Reshaping an antibody against an XRE-family helix-turn-helix domain

This site posed a problem of mixed chemistry. Greasy isoleucine, methionine and valine side chains lay among polar groups, acidic residues and a loop with exposed backbone, so a binder had to cover the hydrocarbon without stranding groups that need hydrogen bonds. The target was a transcriptional regulator from Planctomycetota with an XRE-family helix-turn-helix domain, or possibly just one domain of that protein. Every structure and binding outcome here was estimated by computer, and none was measured.

Target sequence: MKQVDVKAKFGQRLRDIRNQMGWSQEHLAAVVGLDRSYVGGVERGERNISIENICKLAEALEINPAVLFEQWGT

Starting antibody Fv: VH: EVQLQQSGAELVRPGASVKLSCTASGFTDKPPQAHWVKQRPEQGLEWIGRIVLLISKTEYDPSFQGKATITADTSSNTAYLELSSLTSEDTAVYYCTRGEEENPNVQAYWGQGTSVTVSS VL: DIQMTQSPASLSASVGETVTITCRASGNIDGRLAWYQQKQGKSPQLLVYNANNLADGVPSRFSGSGSGTQYSLKINSLQPEDFGSYYCQHTGELPPFTFGGGTKLEVK

Predicted starting complex, target first:
Amino acid sequence: MKQVDVKAKFGQRLRDIRNQMGWSQEHLAAVVGLDRSYVGGVERGERNISIENICKLAEALEINPAVLFEQWGT
Amino acid sequence: EVQLQQSGAELVRPGASVKLSCTASGFTDKPPQAHWVKQRPEQGLEWIGRIVLLISKTEYDPSFQGKATITADTSSNTAYLELSSLTSEDTAVYYCTRGEEENPNVQAYWGQGTSVTVSS
Amino acid sequence: DIQMTQSPASLSASVGETVTITCRASGNIDGRLAWYQQKQGKSPQLLVYNANNLADGVPSRFSGSGSGTQYSLKINSLQPEDFGSYYCQHTGELPPFTFGGGTKLEVK
């Protein structure tokens, strides 16, 4: 799996979870303490997110970090 | 045609539990959330809680914490509301609702309601 | 948690009149407000979402407005089928998604 594919899969999973929660990118960014443009870039697969920021996202969403890696696929 | 079909009326004794069901059909995309709403006789609407179906995450109004449990079975497109330790204050009609993909927190679709009567 | 204060609790009006129902949120909800109609003996139905967007099939005599903490539902030229109860609800990012206390609209 290329690095681009991994970032795109993570980004799509994050976007799906955020949308299902009914959250805007702005709201997620505010809860996590990240810039909205950074969150947008992560969702589009443009950023190689750090493990620390992955865990911050999971904490903000109140999910286990592993959930962000589930159902990467079709 | 989108439908939310709820289970039938319940007559139960104080202290018992009841589990209500709501089956969704006719959606082209699965709704992102299922919500439950309470309406006591001649009273307004009270939001109970919701489940975010993709991740099975539940959230409740604080006044229903410990009273209500929301679950779902995605294979049957069915959401459930369990009410425990029933009292007369739980006598009400209970509605299931679903939002749309773009507005998941909005109650765009409503079931027909399930009447629960708690009597001694 | 956001609390919704809806007024009036009841309202009498005649067919053809214009009425306005209001909701105030205890904090800014940034236009994340829905309105529902419930006719006697029926389930509620969505009228308005995100403060000013009519749900599909809702007559244009209904309109929603407002921002911040203050919101209104206006019904122009009341029709016989418009009598019933109306509820606002905040639908922002964070639950609980509380309802206003309701307004019963009755024929005069």

Numbering runs sequentially along each chain, without an antibody numbering scheme. At the start, heavy-chain Val52, Leu54 and Ile55 in CDR-H2 covered the target helix bearing Asp16, Ile17, Gln20 and Met21. Heavy-chain Gln33 hydrogen-bonded to the backbone of target Gln20, and heavy-chain Lys57 formed a salt bridge with target Glu62. Light-chain Glu93 and Leu94 in CDR-L3 met the target between Trp23 and His27. Each variant was built on the running best, initially this design.

Our model estimated that heavy-chain P32G + P104V with light-chain E93L + P95T left binding about unchanged. Heavy-chain Gly32 traded packing on target Gln20 for a backbone hydrogen bond, while Val104 only grazed the Gly22 region where proline had packed. Light-chain Leu93 kept contact with target His27 but lost glutamate's hydrogen bonds to Trp23 and Ser24, and position 95 stayed out of steady contact. Gains and losses may have cancelled, and the starting design stayed.

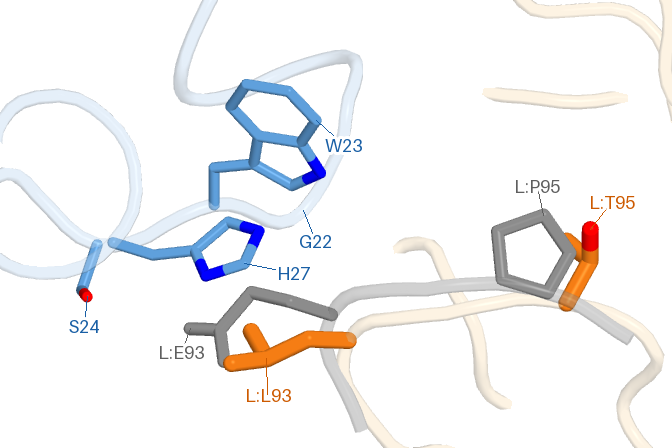
Light-chain E93L + P95T near target Gly22, Trp23, Ser24 and His27, with old side chains gray, new ones orange and target residues blue. Here and below, any dashes link polar atoms that lie close in one sampled model; the description keeps to bonds found in a majority of the models.

In silico, the affinity of the heavy-chain P32G with light-chain E93Y variant improved over the running best. Light-chain Tyr93 still hydrogen-bonded to target Trp23 through its backbone and to Ser24, and it extended the packing from Trp23 and His27 to Gly22. A broad ring with a polar tip plausibly suited this partly polar loop. Heavy-chain Gly32 only brushed target Gln20, and light-chain Leu94 slipped off His27. Both substitutions were carried forward, with the credit unassigned.

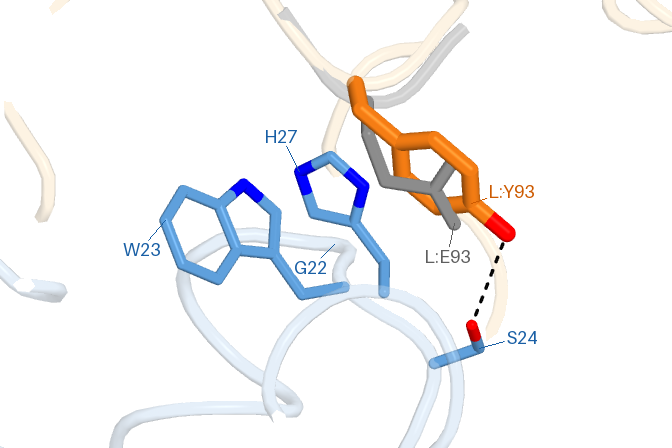
Light-chain E93Y beside target Gly22, Trp23, Ser24 and His27.

Predicted affinity after heavy-chain P31A + L54G + P104T with light-chain Y93F stood far below that of the running best. Light-chain Phe93 lost the hydrogen bond to target Ser24 and the packing on Gly22. Heavy-chain Gly54 made a backbone hydrogen bond to target Gln20 but gave up leucine's cover of Asp16, Ile17 and Gln20, while Ala31 and Thr104 offered little contact. The missing leucine and the missing hydroxyl were both plausible causes.

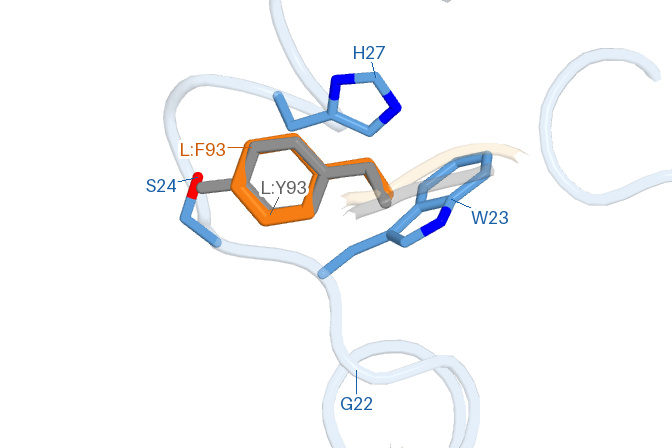
Light-chain Y93F beside target Gly22, Trp23, Ser24 and His27.

With light-chain L94E, the binder was expected to bind the target better. Leu94 had by now only skimmed target Trp23, whereas Glu94 hydrogen-bonded to His27. A carboxylate is a good acceptor for a histidine NH, so the gain probably came from giving an underused position a polar partner. This variant became the running best.

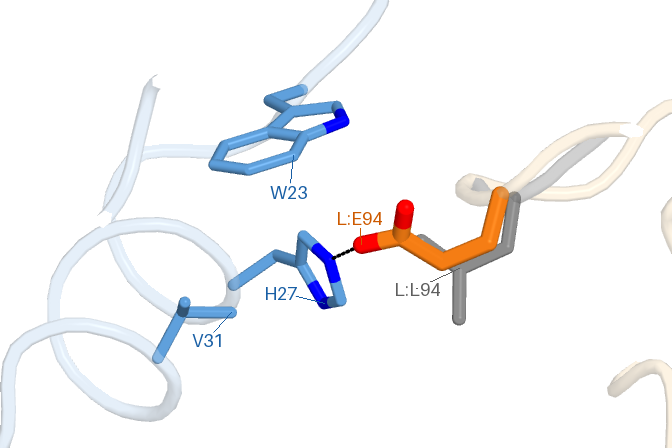
Light-chain L94E near target Trp23, His27 and Val31.

Our model estimated that heavy-chain P31F made little difference to binding. Phenylalanine, like proline, merely brushed target Gln20, and heavy-chain Val52 lost its packing on Met21. The ring apparently found no surface to cover from this spot in CDR-H1, and it was not adopted here.

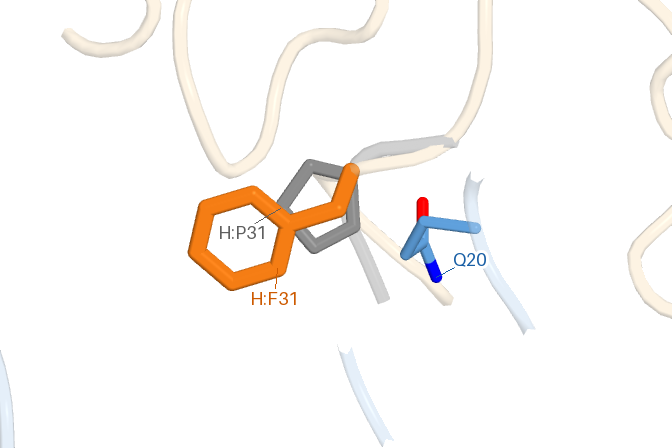
Heavy-chain P31F near target Gln20.

In silico, the heavy-chain I55L variant's affinity declined relative to the running best. Ile55 had packed against target Ile17 and Val67. Leu55 kept Ile17 but exchanged Val67 for Met21 and Ile63. Since these side chains are isomers, the result suggested that the position of the branch mattered in this hydrophobic patch.

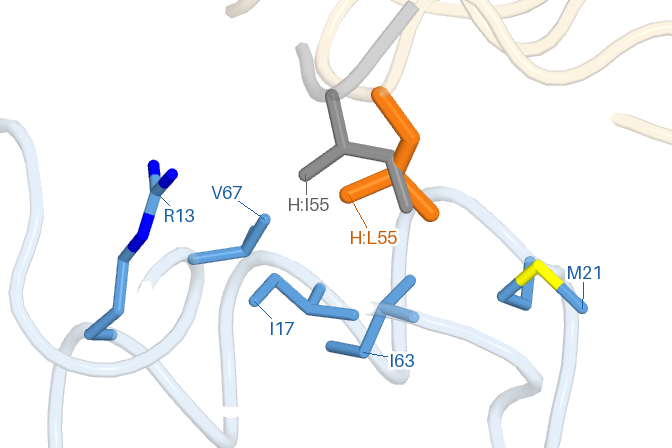
Heavy-chain I55L among target Arg13, Ile17, Met21, Ile63 and Val67.

Computed affinity after heavy-chain P31F + E59D + P104V + V106I stood above that of the running best. The contacts did not explain why. Phe31 grazed target Gln20, Val104 grazed Asn19 through Gly22, Ile106 made no steady contact, and heavy-chain Val52 again lost Met21. Heavy-chain Asp59 remained close to the like-charged target Glu62, though its shorter side chain might have eased the repulsion. P31F alone had been about neutral, pointing to the other substitutions or their combination. All four were carried forward.

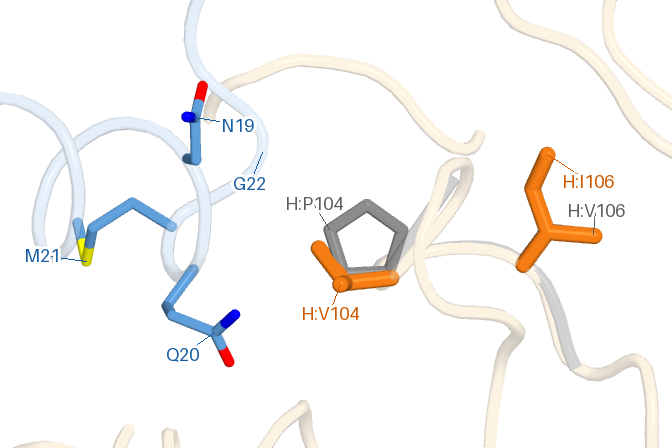
Heavy-chain P104V + V106I near target Asn19, Gln20, Met21 and Gly22.

With heavy-chain V52L and light-chain Y93V, the binder was predicted to bind much worse. Light-chain Val93 reached only target His27, losing tyrosine's hydrogen bonds and its packing on Gly22 and Trp23. Heavy-chain Leu52 added contact with target Met21, and heavy-chain Phe31, Leu53 and Leu54 gained backbone hydrogen bonds to Gln20. These additions apparently could not make up for what was lost.

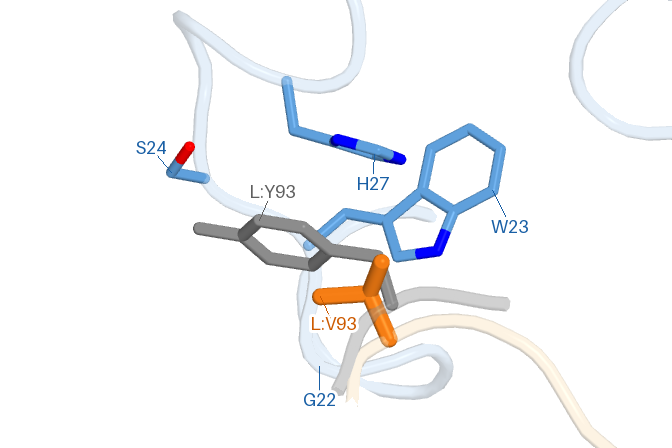
Light-chain Y93V beside target Gly22, Trp23, Ser24 and His27.

Our model estimated that heavy-chain K57F sharply diminished binding. Lys57 had done two jobs, laying its hydrocarbon stem against target Met21 and Glu62 while pairing its charge with Glu62. Phe57 kept that packing and added Ile63, but lost the salt bridge. A nonpolar ring against an unpaired carboxylate was probably a poor exchange.

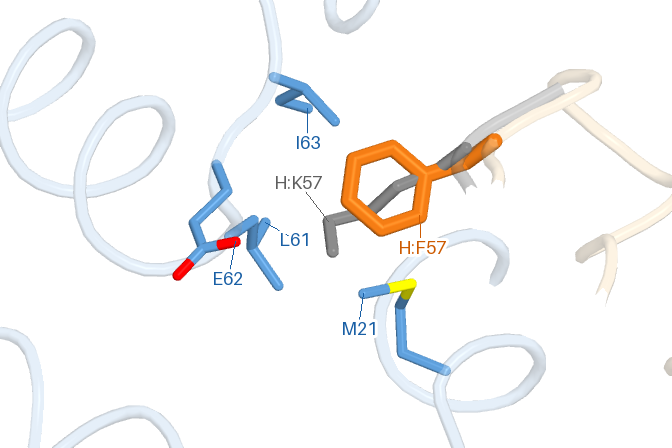
Heavy-chain K57F near target Met21, Leu61, Glu62 and Ile63.

In silico, the heavy-chain G32S + V52S variant's affinity fell far below that of the running best. Gly32, which in the running best now made a backbone hydrogen bond to target Gln20, gave way to a serine that hardly reached it. Ser52 still packed on Gln20. Nearby, heavy-chain Ile55 shifted from target Val67 to Ile63, and Lys57 lost its packing on Met21 and Glu62. Despite new hydrogen bonds elsewhere, the fit of CDR-H2 seemed to have been disturbed.

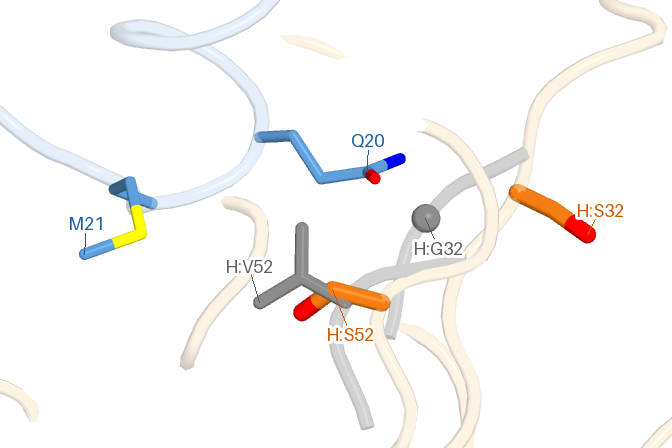
Heavy-chain G32S + V52S near target Gln20 and Met21.

Predicted affinity after light-chain Y93V alone stood below that of the running best. Valine still packed on target Trp23 and His27, but lost Gly22 and the hydrogen bonds to Trp23 and Ser24. This isolated tyrosine's advantage over a small hydrophobic side chain. The steeper decline alongside heavy-chain V52L suggested that the larger residue at 52 had added a cost in that pairing.

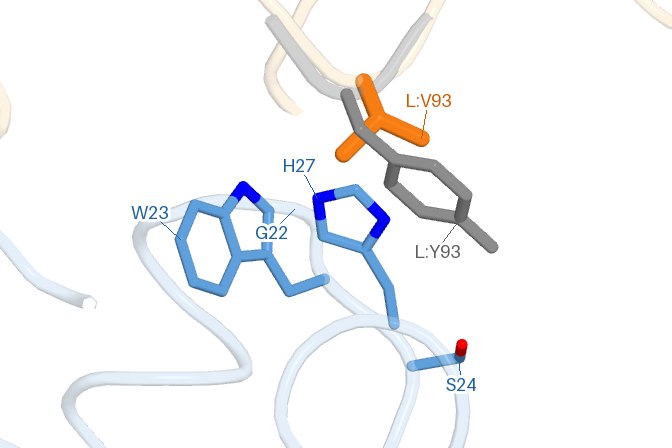
Light-chain Y93V on its own beside target Gly22, Trp23, Ser24 and His27.

With heavy-chain F31W + G32S + L54T + N105R, the binder was expected to bind worse. Thr54 lost leucine's packing on target Asp16 but hydrogen-bonded to Arg13, Gln20 and Gln71, and Arg105 bonded to the Gly22 backbone. Ser32 packed on target Gln20 without glycine's hydrogen bond, while Trp31 stayed peripheral. New hydrogen bonds must pay for displacing water, which may be why they brought no net benefit.

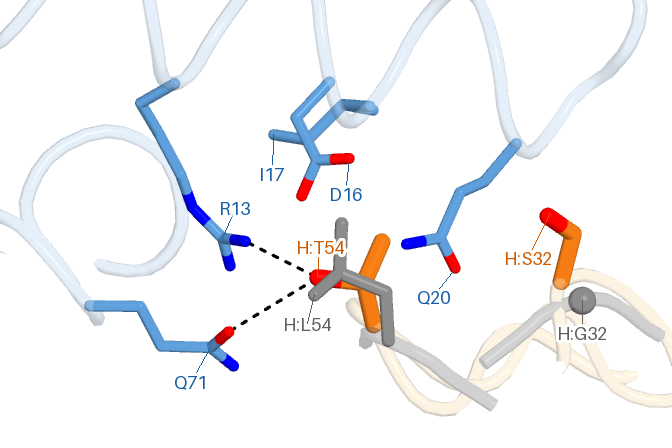
Heavy-chain G32S + L54T near target Arg13, Asp16, Ile17, Gln20 and Gln71.

Our model estimated that heavy-chain D29Y + V52F + L54F + N105R greatly diminished binding. The antibody adopted a different pose. Phe52 and Phe54 left target Gln20, the first for target Glu59 and Ala60, the second for Cys55 and Lys56. Tyr29 met target Pro65, and Arg105 paired with Glu62. The two rings in CDR-H2 may have been too bulky for the original site, though no single substitution could be blamed.

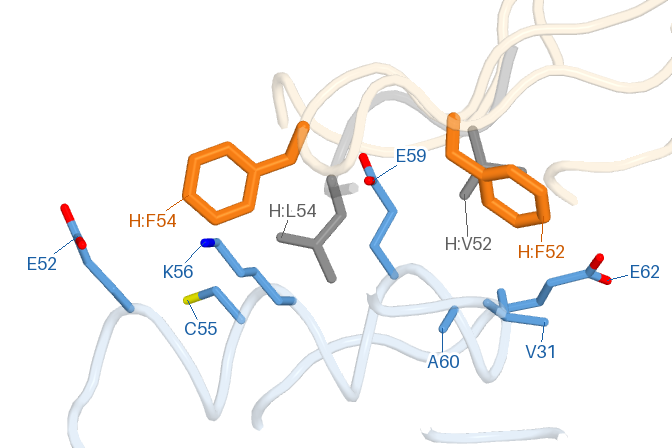
Heavy-chain V52F + L54F near target Cys55, Lys56, Glu59 and Ala60, with the old binder laid onto the new pose.

In silico, the heavy-chain R50V + V104Y variant's affinity declined relative to the running best. Tyr104 looked better engaged than valine, packing on target Asn19 and Gln20 and hydrogen-bonding to Gln20. However, Val50 lost arginine's faint contact with target Met21, and heavy-chain Lys57 also lost Met21 as Val52 regained it. The contacts gave no clear explanation, although Arg50 may have supported its neighbors.

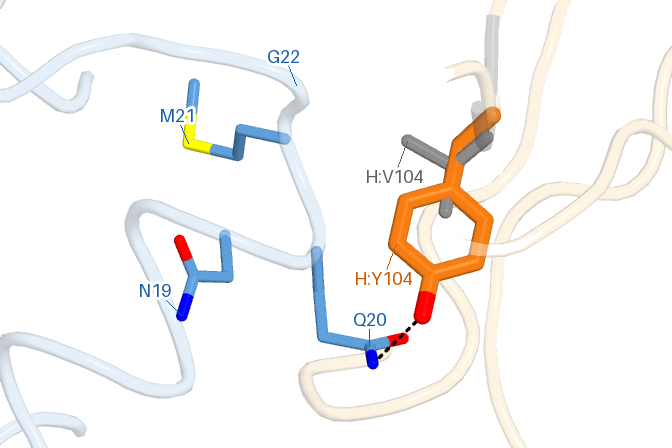
Heavy-chain V104Y near target Asn19, Gln20, Met21 and Gly22.

Computed affinity after heavy-chain K57A stood below that of the running best. Alanine made no steady contact, giving up both the salt bridge to target Glu62 and the packing on Met21 and Glu62. The penalty was milder than with phenylalanine, perhaps because a small side chain left the carboxylate open to water.

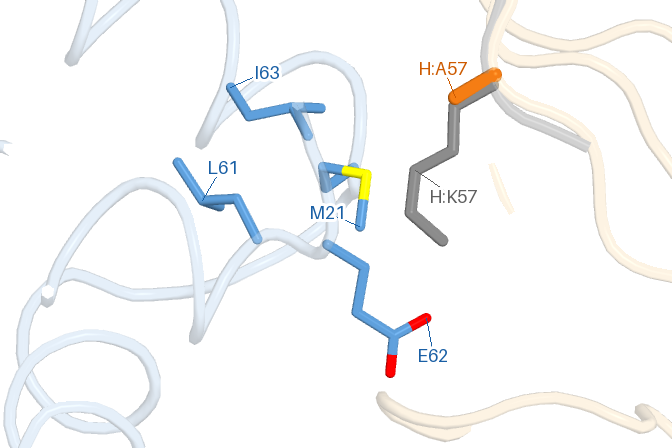
Heavy-chain K57A near target Met21, Leu61, Glu62 and Ile63.

With heavy-chain L54T alone, the binder was predicted to bind far worse. No reliable pose emerged, so threonine's contacts could not be read. Leu54 had spanned target Asp16, Ile17 and Gln20, and a shorter, polar side chain probably could not cover that stretch of helix. The substitutions that accompanied Thr54 earlier may have partly cushioned the loss.

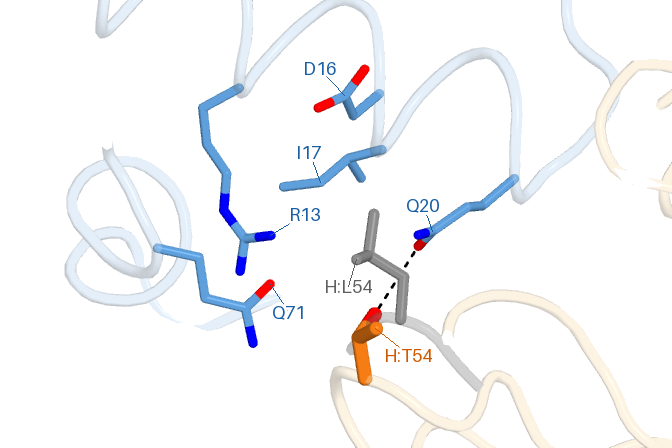
Heavy-chain L54T near target Arg13, Asp16, Ile17, Gln20 and Gln71.

Our model estimated that heavy-chain G32S alone diminished binding. The backbone hydrogen bond to target Gln20 disappeared, as in both combinations containing Ser32, leaving only a glancing contact. Glycine may have allowed a closer approach, or a backbone conformation that serine disfavors.

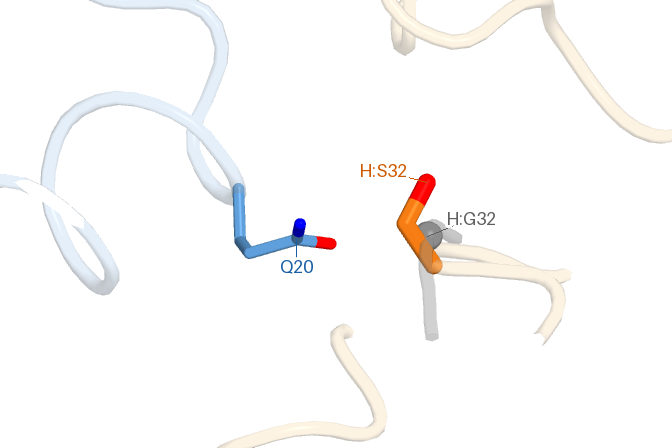
Heavy-chain G32S near target Gln20.

The best design overall therefore carried heavy-chain P31F + P32G + E59D + P104V + V106I and light-chain E93Y + L94E. It was predicted to bind far better than the starting design, with a confidently modelled interface.

Final sequence: VH: EVQLQQSGAELVRPGASVKLSCTASGFTDKFGQAHWVKQRPEQGLEWIGRIVLLISKTDYDPSFQGKATITADTSSNTAYLELSSLTSEDTAVYYCTRGEEENVNIQAYWGQGTSVTVSS VL: DIQMTQSPASLSASVGETVTITCRASGNIDGRLAWYQQKQGKSPQLLVYNANNLADGVPSRFSGSGSGTQYSLKINSLQPEDFGSYYCQHTGYEPPFTFGGGTKLEVK

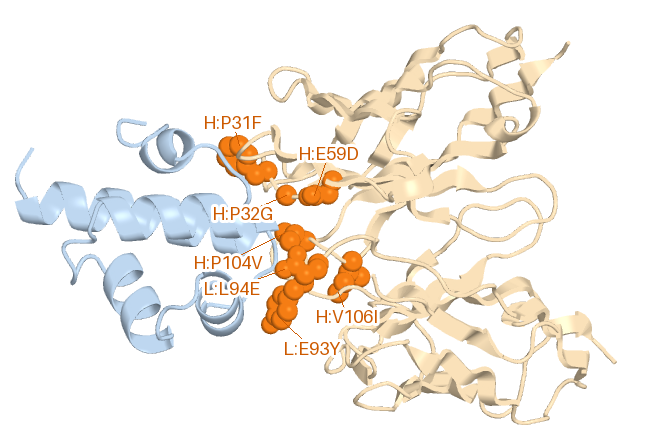
The whole final complex, with the target pale blue, the binder pale orange and side chains that differ from the start shown as orange spheres.

The predictions favored a closely fitted aliphatic CDR-H2, with heavy-chain Val52 on target Gln20, Leu54 across Asp16, Ile17 and Gln20, and Ile55 on Ile17 and Val67. Around it, they favored heavy-chain Gly32 for its backbone bond to target Gln20 and a long, positive side chain at heavy-chain 57 for target Glu62. Heavy-chain Gln33 retained its bond to the Gln20 backbone but was never varied. On the light chain, they favored tyrosine at 93 to pack and hydrogen-bond along target Gly22, Trp23, Ser24 and His27, and glutamate at 94 to engage His27.

The predictions argued against shrinking heavy-chain Leu54 or light-chain Tyr93, changing the branching of heavy-chain Ile55, putting serine at heavy-chain 32, or replacing heavy-chain Lys57 with a nonpolar residue. Every variant that altered heavy-chain Val52 also fared much worse, though always with other substitutions present. Extra contacts were generally a poor trade when they came at the expense of these well-matched side chains.